# Side-chain replacements in an antibody Fv against a bacterial SnoaL-like domain-containing protein

The binder covered a largely helical surface of its target, a bacterial SnoaL-like domain-containing protein. The patch combined exposed backbone at several glycines, a few hydrophobic side chains, and a helix bearing both acidic and basic residues.

Target sequence: MAAKEVIMAYVEALGKGDVPTAFSYFSEEVQWHQPGNNQFSGLKKGADEIGKMISSMMEVSKGTFALTPNGNLMGNGNLVAMPLRFSGTIDDRKMDMSGIDLFQVEAGKITEIWLFSEDQEAEDTFWGK

Starting Fv: VH: QVQLQESGPGLVKPSETLSLTCTVSGFSVGKANWHWVRQAPGKGLEWLGVILSNGNKNYNTPFTSRLTISVDTSKNQFSLKLSSVTAADTAVYYCARSLLLGIDHWGQGTLVTVSS VL: EIVLTQSPDFQSVTPKEKVTITCRASQSVLSFLHWYQQKPDQSPKLLIKHADELVSGIPSRFSGSGSGTDFTLTINSLEAEDAATYYCQQSYGPPYTFGQGTKLEIK

The two are predicted to dock like this:
């Protein structure tokens, strides 16, 4: 399976709420890198930590956190960049910015993900410590 | 603050369609996942289905041919239709919300009796 | 489909006792397992989310533990108001099934 096809299938499964299928595309030792210096920043190892992070983001934002694709997937060998837009509201703080998820795919599995945020200072302030 | 309220007929004849509406207040129906759960008298909770914030739907396997869940964003409501009902569909029906971490808000429930 | 099996189905308990309820999943749900309390004639109420996270406003005598397939809800010192039916539910994959329930009654 080409790297872009793996990411398309992963995103499609997430959109359906099919977590077992989406997580089947993660390698056992998948690594997710959250940027910046906020409560969610740093390395998440494995599907369980990634899921907990995303769930906590939804809870902290009281359901307002949203992340949507914002352009075509772009491939370079085993790397896939997904342009995205993400937004949320926590009390009177608002976030609405562009970003990129960069995926590394090996042997049909996602092995590593990096989020790049357009305005890291604004994101750090939004999430807080 | 977030409140969910079920409404609809309490009595439905066999073979007809059970139709319920959940009115959501204090939160946008477009920003969460919305569930229907039922409980037959004296029995446990049975998950029926969900409509996700992106509009995608998942139904419990026994209900895939009879169940429709839909959203009306203009009225801030979501709804349930269950066709071809029998006495086995008599239950208290709950509407409910989730963000990703289990169901955090429940309606009060409404009893629907299927009887001729 | 992921089947959740609770144990016991029913328990008659004395106030101040420690109560343990288990939930076993037919396959791993990681930590996406939640516990609900339902008192007679009431809607269910979320107690524990994500296996071990106590929901704000729930008394600290309630706790949860486990991951994968084996989960436990504990009430450290039972109070009379805890007489209720308790359900586990998984949110790992649809259908988002419930356990069959555990009813606690006061002796």
């Amino acid at each position: 399976m080409a790297a872009k096809e793996v990411i398309m299938a992963y995103v499609e499964a997430l959109g359906k709420g099919d977590v077992p299928t989406a997580f089947s595309y993660f390698s056992e030792e998948v690594q997710w890198h959250q940027p910046g210096n906020n409560q969610f920043s740093g390395l998440k190892k494995g599907a369980d930590e990634i899921g907990k992070m995303i769930s906590s983001m939804m809870e902290v934002s009281k359901g307002t956190f949203a992340l949507t694709p914002n352009g075509n997937l772009m491939g370079n060998g085993n790397l896939v960049a997904m342009p995205l837009r993400f937004s949320g509201t926590i009390d009177d703080r608002k976030m609405d910015m562009s970003g990129i998820d960069l995926f590394q795919v090996e042997a049909g599995k996602i092995t590593e993900i990096w989020l790049f945020s357009e305005d890291q200072e604004a994101e750090d302030t939004f999430w807080g410590k | 603050q977030v409140q969910l309220q079920e409404s609809g007929p309490g009595l439905v004849k066999p073979s007809e369609t059970l139709s319920l509406t959940c009115t959501v207040s204090g939160f946008s129906v477009g920003k969460a996942n919305w569930h229907w759960v039922r409980q037959a008298p004296g029995k446990g909770l049975e998950w029926l289905g969900v409509i996700l914030s992106n509009g995608n739907k998942n139904y419990n396997t026994p209900f895939t041919s009879r169940l429709t869940i839909s959203v009306d964003t203009s009225k801030n409501q979501f709804s349930l239709k269950l066709s071809s009902v029998t006495a086995a569909d008599t239950a208290v029906y709950y509407c409910a919300r989730s963000l990703l971490l289990g169901i955090d808000h429940w309606g009060q429930g409404t009893l629907v009796t299927v009887s001729s | 489909e992921i089947v959740l099996t609770q144990s016991p189905d029913f328990q008659s308990v004395t106030p101040k006792e420690k109560v343990t309820i288990t939930c076993r999943a037919s396959q791993s749900v990681l930590s996406f397992l939640h516990w609900y309390q339902q008192k007679p004639d009431q809607s269910p109420k979320l107690l524990i989310k994500h296996a071990d996270e106590l929901v704000s406003g729930i008394p600290s005598r309630f706790s949860g533990s486990g991951s994968g397939t084996d989960f436990t809800l504990t009430i450290n010192s039972l109070e009379a108001e805890d007489a209720a039916t308790y359900y586990c539910q998984q949110s790992y994959g649809p259908p988002y099934t419930f356990g069959q329930g555990t009813k606690l009654e006061i002796k």

All structures and binding effects described here were computed, and none was measured. Binder residues are marked HC (heavy chain) or LC (light chain), and unmarked residues belong to the target. Numbering runs sequentially along each chain and follows no antibody scheme. Each trial was compared with the baseline, the best design up to that point, beginning with the starting Fv.

## Trial 1: HC N56K/L100I

HC N56, in CDR-H2, hydrogen-bonded to the backbone of G15 and rested against K16, while HC L100, in CDR-H3, lay against I54 and S55. For this variant, predicted binding deteriorated sharply. It could not be placed reliably on the target, so its contacts were unknown. A lysine near K16 may have been repelled, or the branched isoleucine may have fitted the helix poorly.

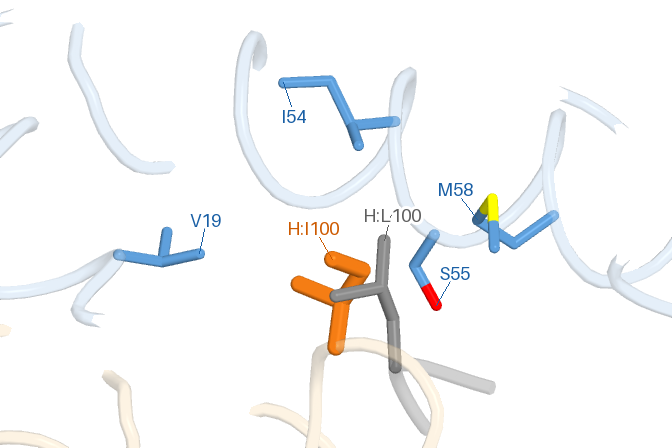
HC L100I near I54, S55 and M58, with the old side chain gray, the new one orange and target residues blue. These views use one predicted model apiece and draw its polar contacts as dashes; a bond that most other predictions lack is treated as absent in the text.

## Trial 2: HC N54S/L99M

HC N54, in CDR-H2, also hydrogen-bonded to the G15 backbone, and HC L99, in CDR-H3, contacted M58 and G63. With both replacements in place, the binder was expected to bind far worse. No dependable model of the complex emerged. Serine may have been too short to reach G15, although the more flexible methionine could equally have been responsible.

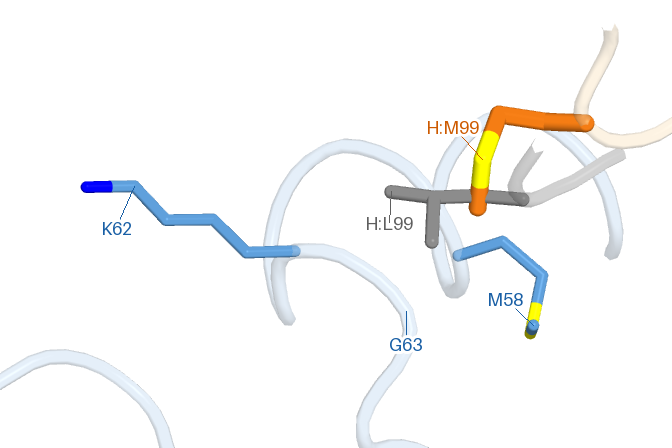
HC L99M beside target residues M58, K62 and G63.

## Trial 3: LC K49Y

LC K49, a framework residue, formed a salt bridge with E59. Once tyrosine took its place, the binder was predicted to hold the target more loosely. Its position on the target was uncertain, but a neutral ring cannot form a salt bridge, which suggested that the charge mattered.

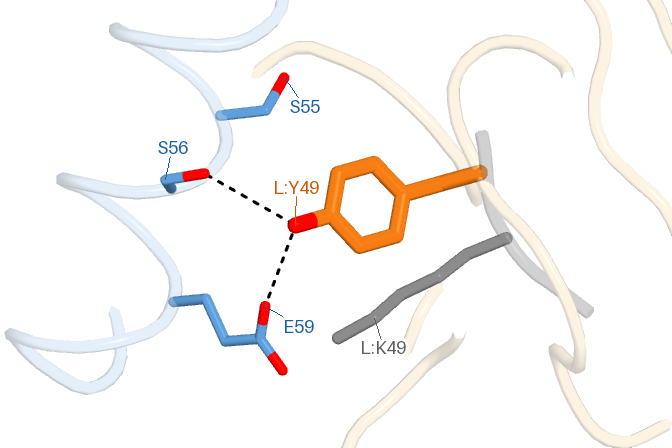
LC K49Y beside target residues S55, S56 and E59.

## Trial 4: LC L30Y/G93L

LC L30, in CDR-L1, grazed F23, A47 and D48, and LC G93, in CDR-L3, only brushed P20. Modelling this pair suggested much poorer binding and gave no trustworthy arrangement of the complex. Both replacements added bulk, so one inference was that light contact had not meant spare room.

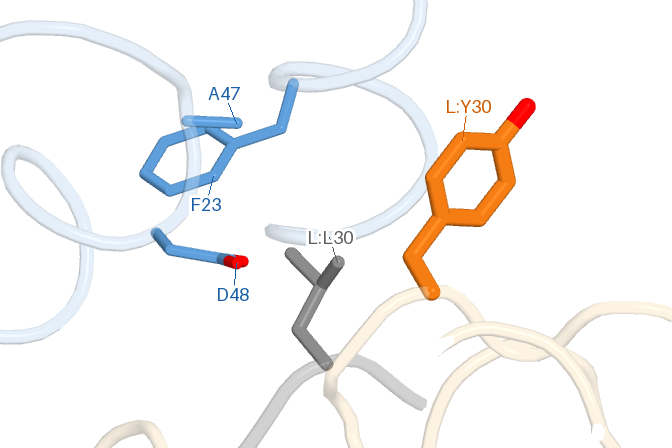
LC L30Y beside target residues F23, A47 and D48.

## Trial 5: LC L30F/Y92R

LC L30 sat at the edge of F23, A47 and D48, while LC Y92, in CDR-L3, leaned on P20. The binder carrying both replacements fell far short of the baseline in predicted binding. Its contacts could not be established. Aromatic rings pack well against proline, so arginine may have given up a useful contact, or the phenylalanine may have crowded its neighbours.

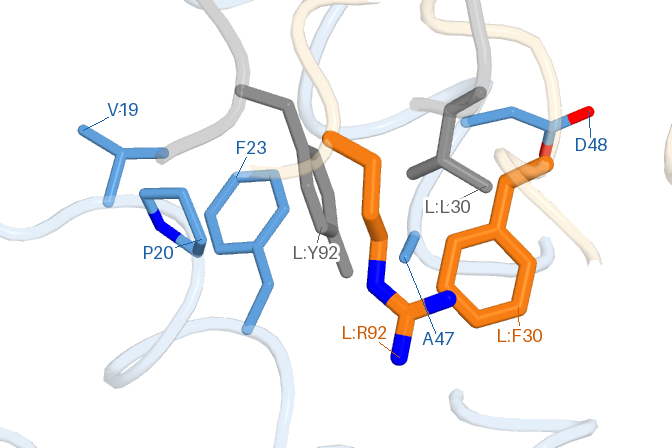
LC Y92R and LC L30F with target residues V19, P20, F23, A47 and D48.

## Trial 6: LC K49N/G93Y

LC K49 paired with E59, and LC G93 made only glancing contact with P20. For this variant, computed binding weakened greatly, and the binding geometry remained unresolved. Loss of the charge pair and a large ring in place of glycine were both plausible causes.

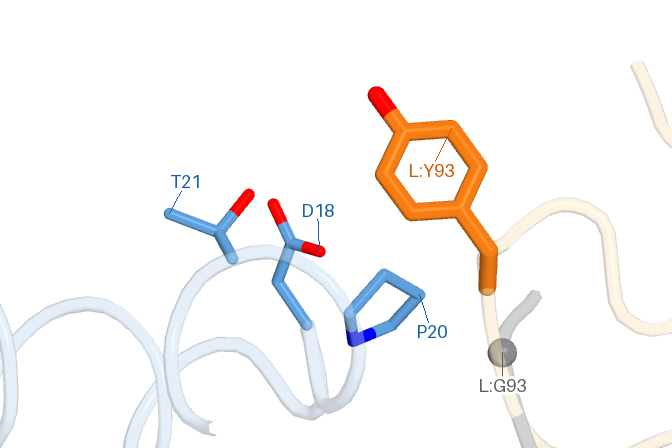
LC G93Y beside target residues D18, P20 and T21.

## Trial 7: HC N54Y

The small polar HC N54 made a hydrogen bond to the backbone of G15. With tyrosine there, the binder was predicted to bind far worse. Although no reliable structure resulted, the single replacement tied the loss to this position. The ring was probably too large to reproduce asparagine's close approach to the backbone.

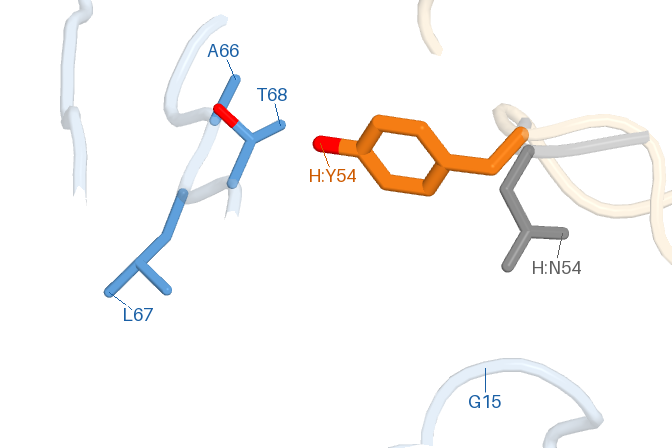
HC N54Y laid onto the earlier design's pose, with target residues G15, A66, L67 and T68.

## Trial 8: LC F32Y/K49D

LC F32, in CDR-L1, nestled against F23 and G51, and LC K49 bridged to E59. Once both were replaced, the modelled binding became much looser, with no well-defined placement. Aspartate would be expected to repel E59, and the added hydroxyl may have been hard to accommodate in a nonpolar contact.

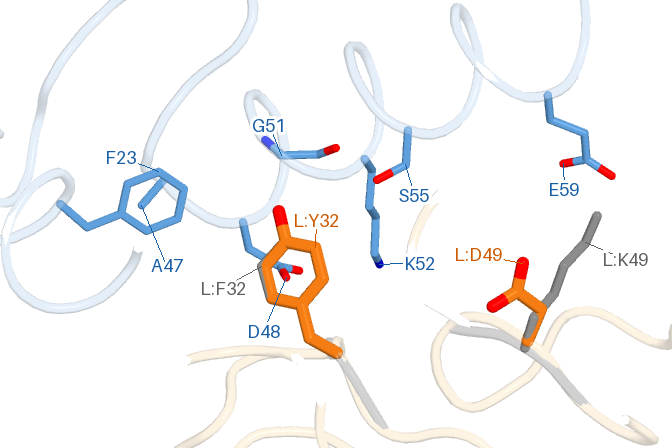
LC F32Y/K49D laid onto the earlier design's pose, with target residues including F23, G51 and E59.

## Trial 9: HC L99H/LC S31D

HC L99 touched M58 and G63. LC S31, in CDR-L1, hydrogen-bonded to D48 through both backbone and side chain. The calculations suggested much poorer binding and left the new contacts undetermined. A carboxylate facing D48 was a likely liability, as was a polar ring in place of leucine. The starting Fv remained the baseline.

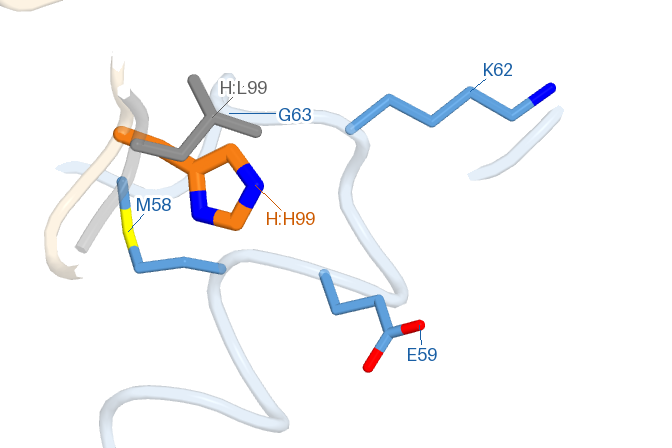
HC L99H beside target residues M58, E59, K62 and G63.

## Trial 10: HC L100G

This replacement removed the leucine side chain that lay against I54 and S55. The resulting binder far outperformed the baseline in predicted binding, and HC L100G was carried forward.

HC G100 made a backbone hydrogen bond to S55. Removing the side chain probably let CDR-H3 settle closer to the helix, which neither leucine nor the isoleucine of trial 1 would readily allow. A side chain can touch the target and still obstruct a better fit.

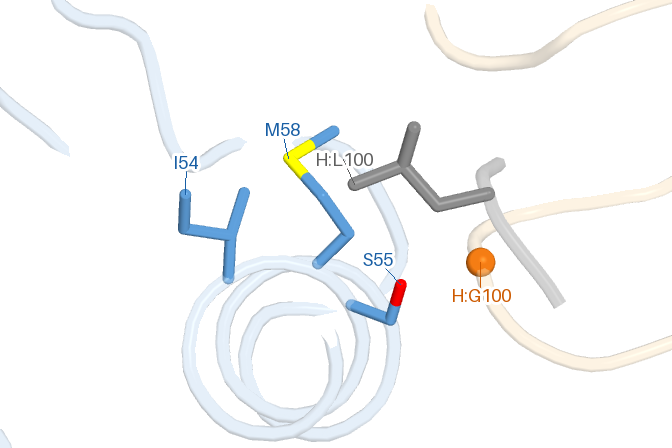
HC L100G beside target residues I54, S55 and M58.

## Trial 11: LC P94F

LC P94, in CDR-L3, scarcely reached G17. For the phenylalanine variant, predicted binding improved, and it became the baseline.

LC F94 packed against G17, where the absence of a side chain plausibly offered the ring a flat surface. Elsewhere, LC S31 regained the backbone hydrogen bond to D48 seen in the starting Fv, while HC N56 lost its packing against K16.

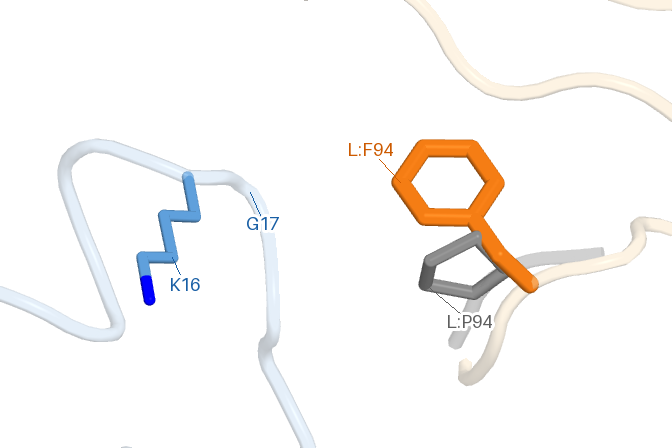
LC P94F beside target residues K16 and G17.

## Trial 12: LC K49I

In this baseline, LC K49 both packed against E59 and formed a salt bridge with it. With isoleucine in place, the binder was expected to bind far worse, so lysine stayed.

LC I49 only skimmed S55 and E59. The hydrogen bonds from the HC L101 backbone to E59 and from LC H50 to D48 disappeared, as did the contact of HC K31 with G63. New packing of LC F32 against V19 and F23, and a salt bridge from LC D52 to K52, apparently did not compensate. Every variant lacking this lysine fared worse, consistent with the charge pair helping to position both chains.

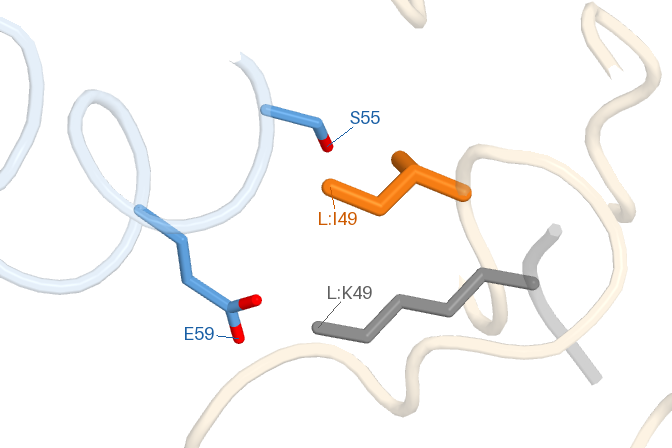
LC K49I beside target residues S55 and E59.

## Trial 13: HC K31F/N56Y

HC K31, in CDR-H1, rested on G63, and HC N56 retained its hydrogen bond to the G15 backbone. Once both became aromatic, the binder was predicted to bind more tightly, and the pair joined the baseline.

HC F31 covered G63 and T64, while HC Y56 exchanged the hydrogen bond for packing against K16. Broader packing probably outweighed the lost bond, although neither replacement could be credited alone.

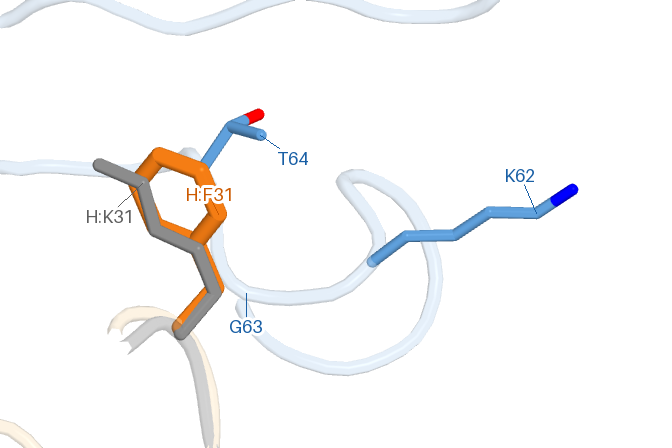
HC K31F beside target residues K62, G63 and T64.

## Trial 14: HC F27D/LC F32N

HC F27, in CDR-H1, lay along K62, and LC F32 sat on G51. Modelling the two replacements suggested poorer binding, and neither was kept.

HC D27 hardly met K62 and formed no salt bridge despite its opposite charge. LC N32 had no lasting target contact, and the backbone hydrogen bond from HC L101 to E59 was lost. The shorter polar side chains probably could not cover the surfaces that the rings had reached.

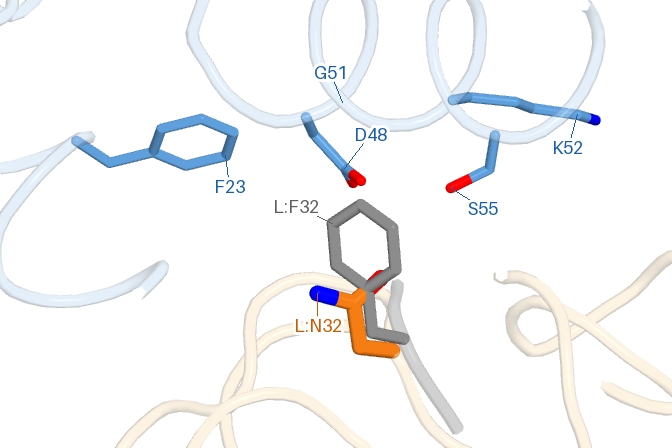
LC F32N with target residues F23, D48, G51, K52 and S55.

## The design carrying HC K31F/N56Y/L100G and LC P94F

The best design overall came from trial 13. It had a confidently modelled interface and was predicted to bind far better than the starting Fv.

Final Fv: VH: QVQLQESGPGLVKPSETLSLTCTVSGFSVGFANWHWVRQAPGKGLEWLGVILSNGYKNYNTPFTSRLTISVDTSKNQFSLKLSSVTAADTAVYYCARSLGLGIDHWGQGTLVTVSS VL: EIVLTQSPDFQSVTPKEKVTITCRASQSVLSFLHWYQQKPDQSPKLLIKHADELVSGIPSRFSGSGSGTDFTLTINSLEAEDAATYYCQQSYGFPYTFGQGTKLEIK

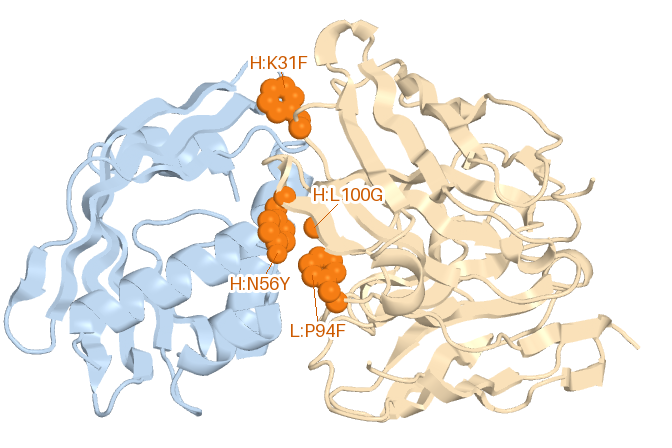
The whole final complex, with the target pale blue, the binder pale orange and the side chains that differ from the start as orange spheres.

## What this target wanted from a binder

Along the charged helix, the predictions favored complementary polar partners. The best supported was LC K49 opposite E59. In the final model, LC S31 and LC H50 also hydrogen-bonded to D48, and LC E53 paired with K52. CDR-H3 fared best with HC G100 against S55, flanked by HC L99 and HC L101, which supplied packing. HC N54 suited the exposed backbone of G15.

Around these contacts, the predictions favored aromatic rings on glycine, proline and lysine surfaces: LC F94 on G17, LC F32 on G51, LC Y92 on V19 and P20, HC F27 on K62, HC F31 on G63 and T64, and HC Y56 on K16. Of these, only LC F94 was tested alone.

The clearest things to avoid were losing the lysine at LC 49 and placing bulk at HC 54 or HC 100. Paired replacements argued more tentatively against enlarging LC L30 or LC G93, replacing HC L99, setting an acid opposite D48, or trading the contacting rings for polar side chains.